# Mutating a minibinder against Peptidase M15

The target was a bacterial Peptidase M15.

Target sequence: MLESDFWEFIEYFKQQEFDCKCGCNTNNISEKLVRQLNNARFISGYSFKINSACRCENHNVSVGGSLDSSHKKGLAVDIAVVNSDMRYSILSTLIECGFSRIGIYKNFIHVDIDDDKPQDVIWYK

Starting minibinder sequence: DKYMEERIKIYLKMIRMPPSEPKELIISFRLGIRLVEGNEKYKEEREEIEKLLAEFKKDLDNMEKYWKKLIKIAEKMLKKSQ

Computed backbone of the complex, before any changes:
């Protein structure tokens, strides 16, 4: 769990936005991930709504997440997307700010900084 | 104006806690350039950031050059040991 003084330097996100959605309050979010998101948000024309970030084991299973999910490592977020203009704008800012693992889904963009996985990839589902 | 004052304050807040990896600092420079892009009031500062970024990238290239030289020295030592 990141220290409270770290969050004083983060303008666009609060710690609880990255809590596991099951209510257990698991929050192992990576400092690097939060900084990169904050950088992207600074230049974005859209606010980032975090649909999913940290996941405890039980929550990951309940949502159909993989055994090696980057969400369990605190290395991933899913950002809500409601239309094509929003998708393009958020995607371009994520790439500009150094994200190299991006998943395109119908109503969200998955992004992670998991160095254990293939880099410089965009996938869709 | 009040909009730019707010944006500059946010930018300062972001860069006062620098990332640990030097390559990530390139993003910080780019954000500064984007902050004042097309704004004639801050043209001098934009140019200063651009110049500083160019110098920083050169230093990163030099760091990689020294690392490559170290590898070559180690390869030479290995050859001597055979």

All structures and effects on binding described here came from computational prediction, and none was measured in a laboratory.

1. The first candidate carried R34Q, with the starting design as the reference. Arg34, in the binder's second helix, lay against target Ile43 and formed a salt bridge with target Glu96. The candidate ranked about level with the reference, and the mutation was not kept. Gln34 only grazed those two residues. Elsewhere, binder Met17 gained a backbone hydrogen bond to target Arg35, while binder Lys13 lost its hydrogen bond to the backbone of target Glu8. The salt bridge apparently contributed little in this setting, as often happens when water competes for the charges.

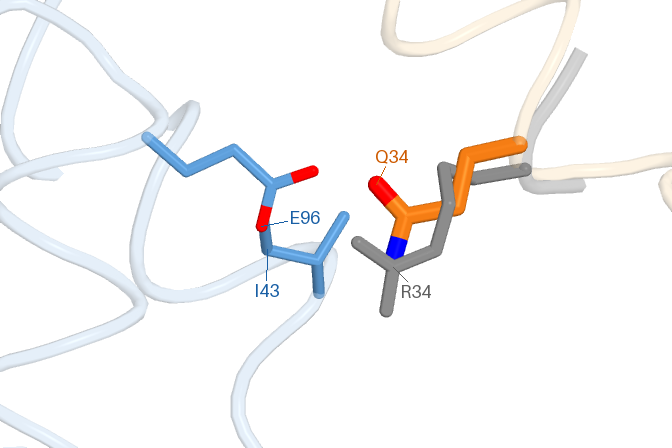
R34Q beside target Ile43 and Glu96, with the old side chain in gray, the new one in orange and the target residues in blue. Only one of the repeated predictions is pictured each time, with dashes for its possible hydrogen bonds; the description keeps to bonds found in a majority of the models.

2. M17L changed a residue in the loop after the binder's first helix, where methionine rested against target Phe6, Phe9 and Arg35. The mutation was predicted to boost binding, and this candidate became the reference. Leu17 kept the same partners, and the backbone of neighboring Pro18 gained a hydrogen bond to target Arg35. Binder Lys13 lost its hydrogen bond to the backbone of target Glu8, and binder Glu24 no longer leaned on target Lys32. Leucine is less flexible than methionine, so it may have fitted the aromatic patch at a smaller entropic cost and helped settle the loop.

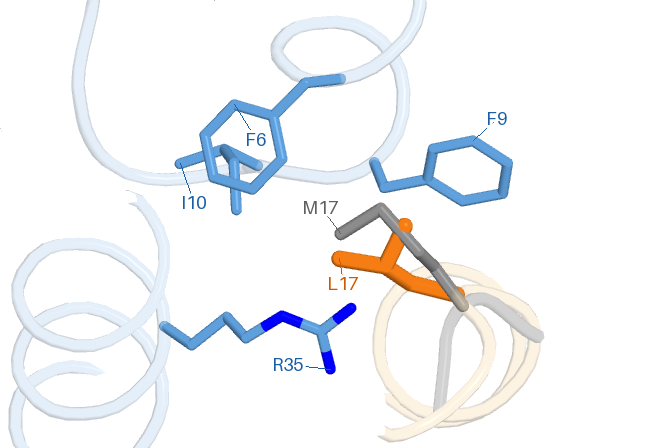
M17L with target Phe6, Phe9, Ile10 and Arg35.

3. L31F enlarged a side chain of the binder's second helix that touched target Asn39, Phe42 and Ile43. This candidate ranked lower and was set aside. Phe31 retained those neighbors and also reached target Cys97, so the decline could not be traced to a lost contact. A rigid ring may simply have suited the space less well than leucine, despite touching more of the target.

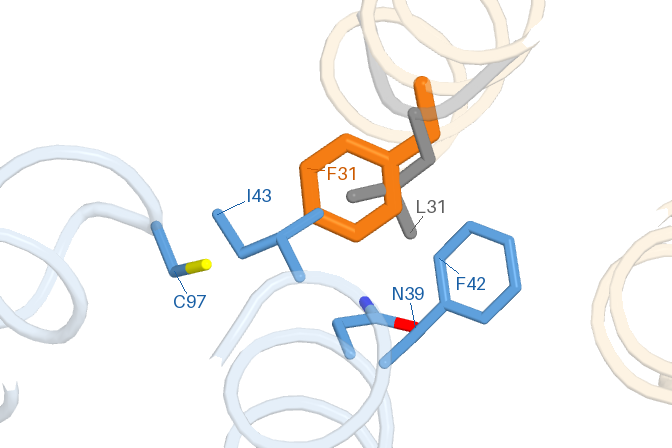
L31F with target Asn39, Phe42, Ile43 and Cys97.

4. F29M replaced a phenylalanine in the same helix that had no persistent contact with the target. The candidate was expected to be a stronger binder and became the reference, now carrying M17L/F29M. Met29 also stayed off the interface, although binder Glu24 gained close contact with target Arg35. Any benefit was presumably indirect, perhaps through a change in how the binder's helices sat against one another.

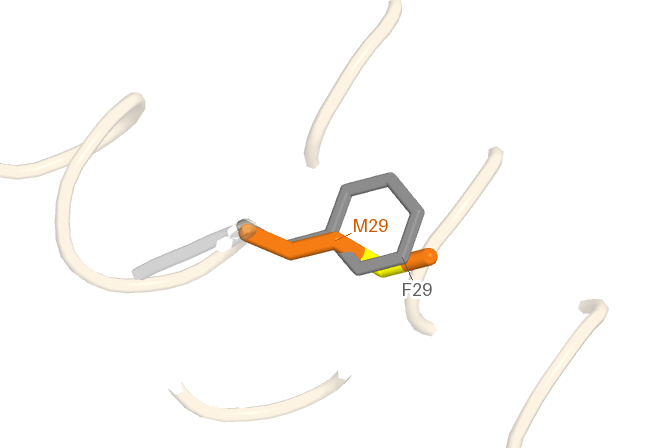
F29M, with no target residue near enough to be shown.

5. K13G/K23M removed two of the binder's lysines. Lys13, in the first helix, lay along target Phe9 and formed a salt bridge with target Glu11. Lys23, in the second, touched target Gly98 and hydrogen-bonded to its backbone. Together the mutations were predicted to diminish binding greatly, and neither was kept. Gly13 hardly reached Phe9 and could not form the salt bridge, while Met23 had no lasting contact with the target. Glycine also tends to destabilize helices, which made position 13 a plausible source of trouble, but this candidate could not separate the two effects.

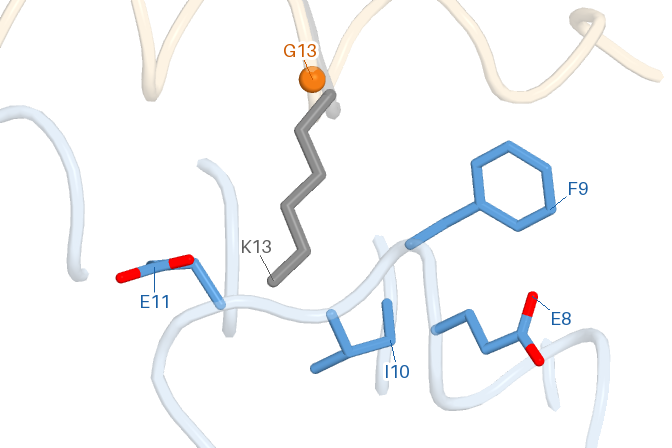
K13G with target Glu8, Phe9, Ile10 and Glu11.

6. Y11F/S81A removed a hydroxyl group at each of two binder positions. Tyr11, in the first helix, sat against target Phe42, whereas Ser81, in the fourth, had no regular partner on the target. The candidate ranked far higher, and both mutations passed into the new reference. Phe11 still met Phe42, and Ala81 remained off the interface. Binder Arg34 gained close contact with target Glu96, while binder Leu31 lost contact with target Phe42. A less polar ring may have been easier to bury beside Phe42, and alanine may have stabilized its helix, but neither mutation could be credited alone.

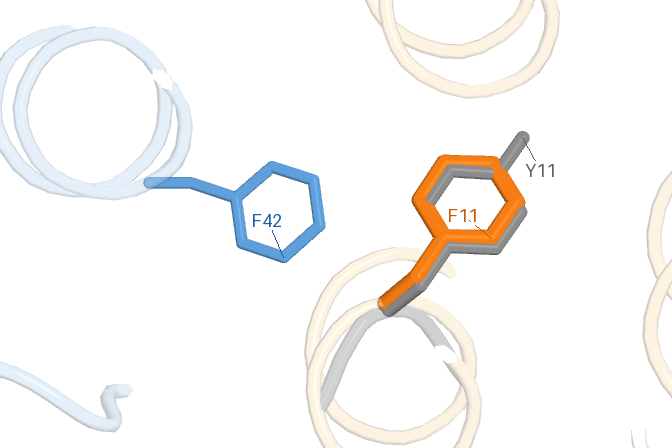
Y11F beside target Phe42.

7. I10Y introduced an aromatic ring into the binder's first helix, where isoleucine nestled among target Glu11, Tyr12 and Phe42. The result was expected to be a much weaker binder, so the reference stood. Tyr10 touched the same residues and even added a hydrogen bond to Glu11, leaving the outcome unexplained by the contacts. One possibility was that the site preferred the compact, branched shape of isoleucine and that a hydrogen bond could not make up for a poorer fit.

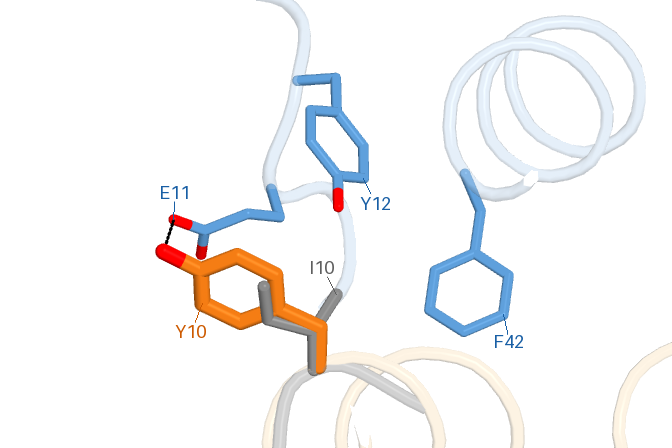
I10Y with target Glu11, Tyr12 and Phe42.

8. R7K exchanged one positive side chain for another in the binder's first helix. Arg7 lay against target Phe42 and donated a hydrogen bond to its backbone. The mutation was predicted to diminish binding sharply and was dropped. Lys7 preserved both interactions, so no missing contact accounted for the change. Arginine's flat guanidinium group may have offered a better surface or hydrogen-bond geometry than lysine's amine, since charge alone did not seem to be enough.

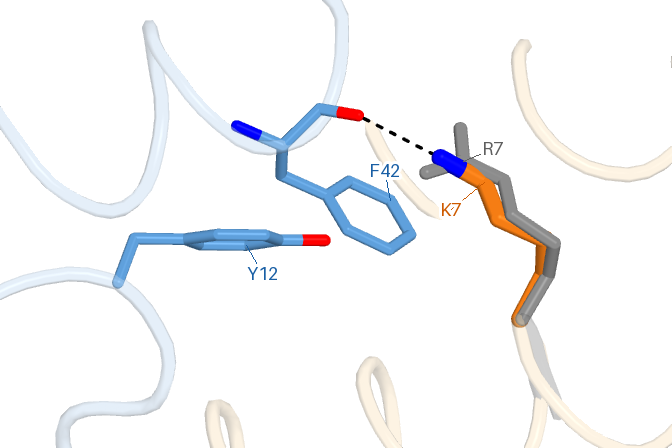
R7K with target Tyr12 and Phe42.

9. F11Y/E24D restored tyrosine where binder Phe11 met target Phe42, and shortened binder Glu24, a second-helix residue that lay against target Arg35 and formed a salt bridge with it. This candidate ranked far lower and was not carried forward. Tyr11 and Asp24 maintained those interactions, but binder Leu17 lost its backbone hydrogen bond to target Arg35, and binder Arg34 fitted less closely against target Glu96. The shorter acid may have drawn Arg35 away from the binder's loop, and the restored hydroxyl may have been costly to bury. Their shares of the decline remained unknown.

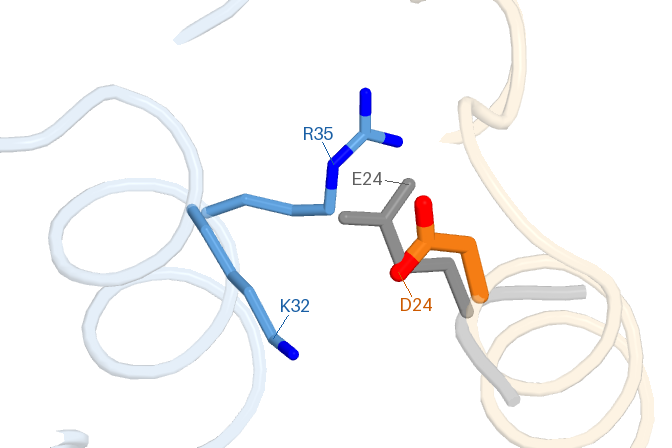
E24D with target Lys32 and Arg35.

10. In R16M/L35F, both mutations faced aromatic residues. Arg16, in the binder's first helix, touched target Phe9, and Leu35, in its second, touched target Phe42. The candidate was expected to bind much more weakly, and the reference was retained. Met16 and Phe35 each kept the original partner, while binder Lys23 lost its hold on target Gly98, including the hydrogen bond. Removing the charge at position 16, adding bulk at position 35, or both could have been responsible.

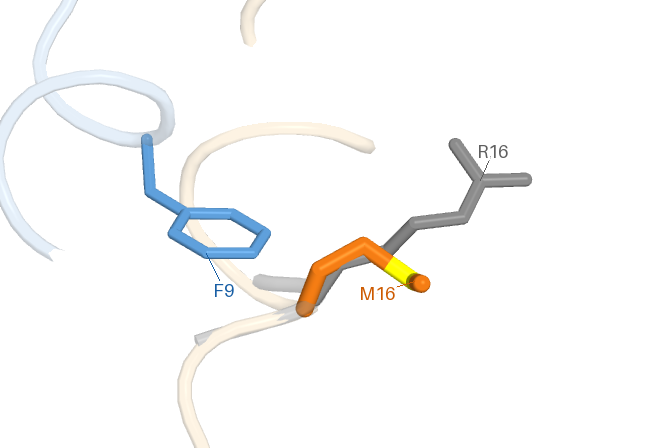
R16M beside target Phe9.

11. I27S put a small polar residue into the binder's second helix, where isoleucine rested on target Cys97. It was predicted to diminish binding substantially and was rejected. Ser27 no longer reached Cys97 and only brushed target Asn39. Binder Lys23 disengaged from target Gly98, while binder Leu31 regained contact with target Phe42. The likeliest reading was that isoleucine filled a space with nonpolar bulk that serine could not supply.

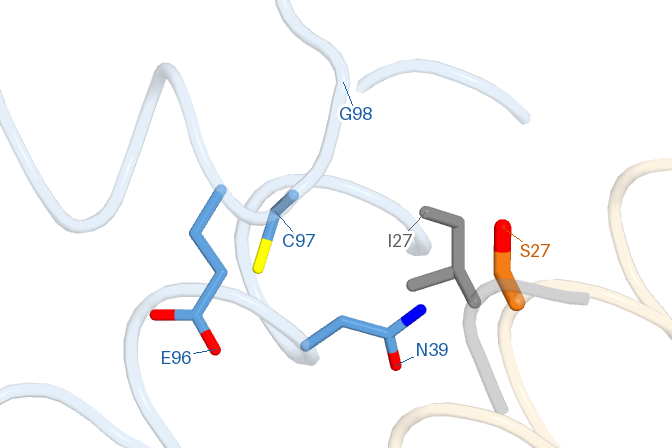
I27S with target Asn39, Glu96, Cys97 and Gly98.

12. L35Y changed only the binder leucine that sat against target Phe42 from position 35. The candidate ranked far below the reference and was discarded. Tyr35 still touched Phe42, but binder Lys23 again lost its contact and hydrogen bond with target Gly98. Both candidates with a ring at position 35 showed this distant change, suggesting that the extra bulk shifted the second helix. That made L35F a plausible contributor to the result of candidate 10, without clearing R16M.

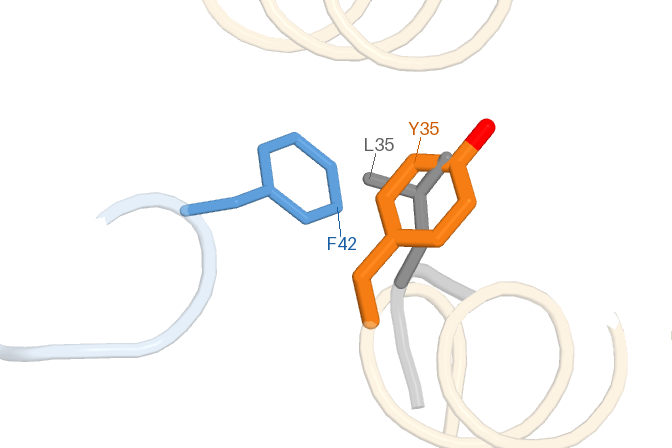
L35Y beside target Phe42.

13. R16I placed a short, branched hydrophobic side chain where binder Arg16 lay against target Phe9. This candidate was expected to be a far weaker binder, and arginine stayed. Ile16 made only glancing contact with Phe9, and binder Glu24 sat less snugly against target Arg35. Isoleucine probably lacked the reach to cover the ring, and the loss of positive charge may also have mattered.

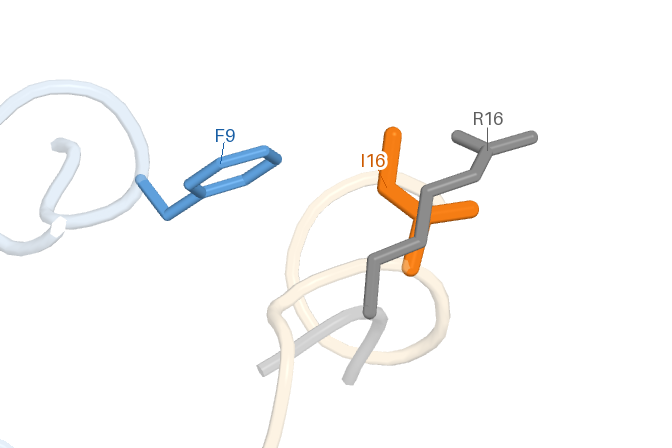
R16I beside target Phe9.

14. K23I replaced the binder lysine that touched target Gly98 and hydrogen-bonded to its backbone. Predicted binding was essentially unchanged, and the reference stayed as it was. Ile23 made no sustained contact with the target, so the Gly98 interaction appeared dispensable. This pointed toward K13G as the more damaging mutation in candidate 5, although that candidate had methionine at position 23. It also suggested that losing Gly98 in candidates 10 to 12 was more a symptom than a cause.

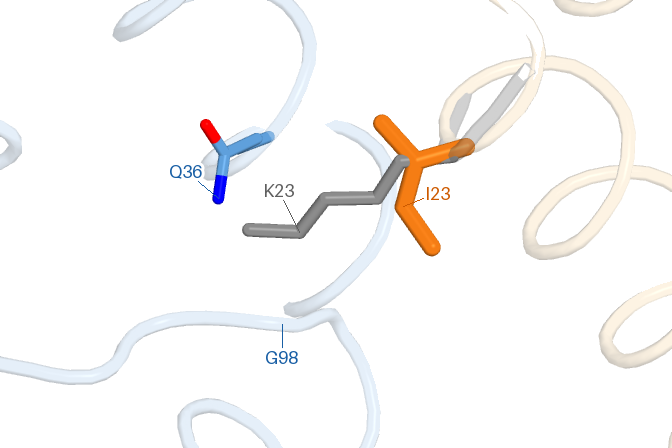
K23I with target Gln36 and Gly98.

15. L17Y revisited the binder's loop, where leucine contacted target Phe6, Phe9 and Arg35 and hydrogen-bonded to Arg35 through its backbone. The mutation was predicted to diminish binding markedly and was not adopted. Tyr17 kept those neighbors and extended to target Glu31, forming a hydrogen bond there. However, the backbones of binder residues 17 and 18 both lost their hydrogen bonds to Arg35, and binder Lys23 and Glu24 loosened against target Gly98 and Arg35, respectively. The large ring probably displaced a loop that leucine had allowed to sit closely around Arg35.

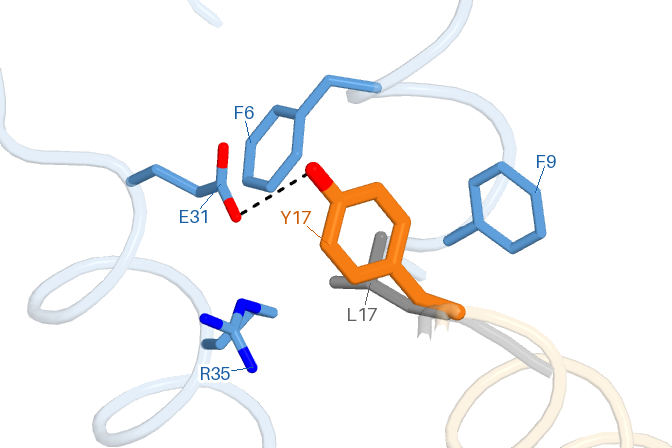
L17Y with target Phe6, Phe9, Glu31 and Arg35.

16. I10M/E24D altered binder Ile10, which touched target Glu11, Tyr12 and Phe42, along with binder Glu24, the salt-bridge partner of target Arg35. The candidate ranked much lower, and neither mutation was kept. Met10 lost contact with Tyr12, while Asp24 stayed paired with Arg35. As in candidate 9, binder Leu17 lost its backbone hydrogen bond to Arg35 and binder Arg34 loosened against target Glu96. Binder Leu31 also regained contact with target Phe42. The repeated losses hinted that aspartate disturbed the interface, but E24D was never tested alone, and methionine's poorer coverage of Tyr12 could have contributed.

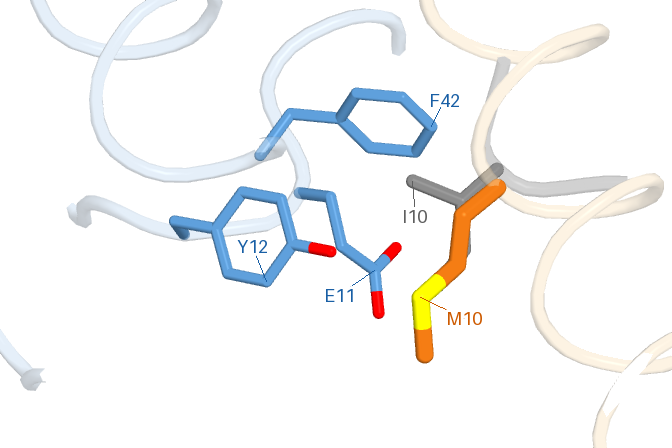
I10M with target Glu11, Tyr12 and Phe42.

17. R16K substituted lysine for the binder arginine that rested against target Phe9. The candidate was expected to bind about as well as the reference and did not replace it. Lys16 maintained the contact with Phe9. Taken with the isoleucine and methionine candidates, this suggested that a long, positively charged side chain was sufficient here, in contrast to position 7, where the same exchange had been costly.

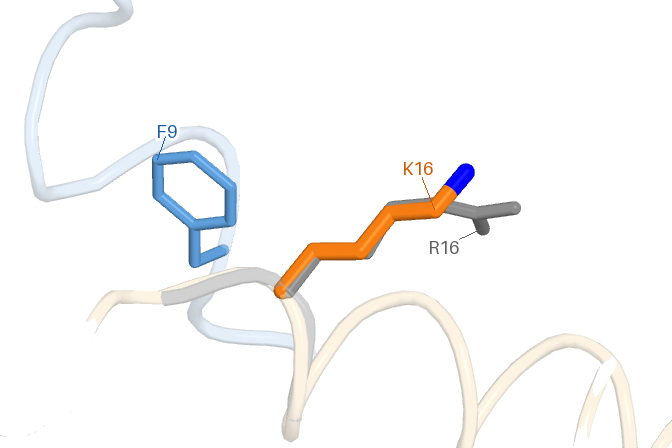
R16K beside target Phe9.

The best design overall was candidate 6, which carried Y11F/M17L/F29M/S81A. It ranked far higher than the starting design, and its interface was predicted with confidence.

Final minibinder sequence: DKYMEERIKIFLKMIRLPPSEPKELIISMRLGIRLVEGNEKYKEEREEIEKLLAEFKKDLDNMEKYWKKLIKIAEKMLKKAQ

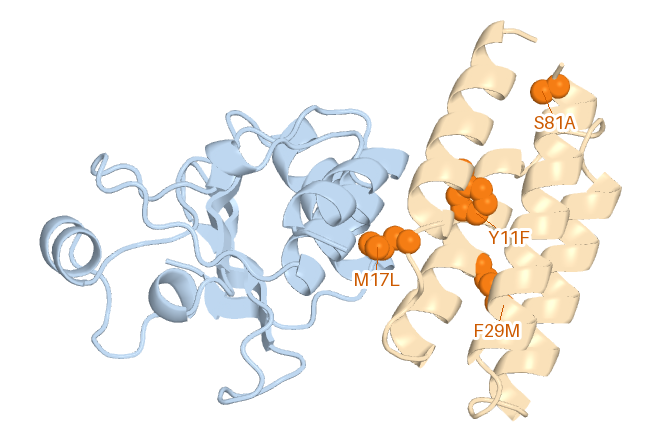
The final complex, with the target in pale blue, the binder in pale orange and the side chains changed by Y11F/M17L/F29M/S81A as orange spheres.

The predictions favored a binder that covered two aromatic patches on the target with closely sized side chains. Around target Phe42, the binder presented Arg7, Ile10, Phe11, Met14 and Leu35. Arginine was preferred to lysine at position 7, isoleucine to tyrosine at 10, and leucine to tyrosine at 35. Support for phenylalanine at 11 came only from paired mutations, and Met14 was never varied. Nearby, aliphatic residues were favored at binder position 27, against target Cys97, and at 31, against target Asn39 and Ile43.

At the patch formed by target Phe6 and Phe9, the predictions favored leucine at binder position 17 and a long, positive side chain at 16, with the loop backbone hydrogen-bonded to target Arg35. Binder Lys13 and Glu24, paired with target Glu11 and Arg35, also seemed worth preserving, though neither was mutated alone. Binder positions 23 and 34 tolerated losing their polar contacts, and methionine at 29 helped from outside the interface. The changes to avoid were aromatic rings in place of the aliphatic residues at 10, 17, 31 and 35, and much shorter side chains at 16, 27 and probably 13, since an extra contact or hydrogen bond did not appear to compensate for a poorer fit.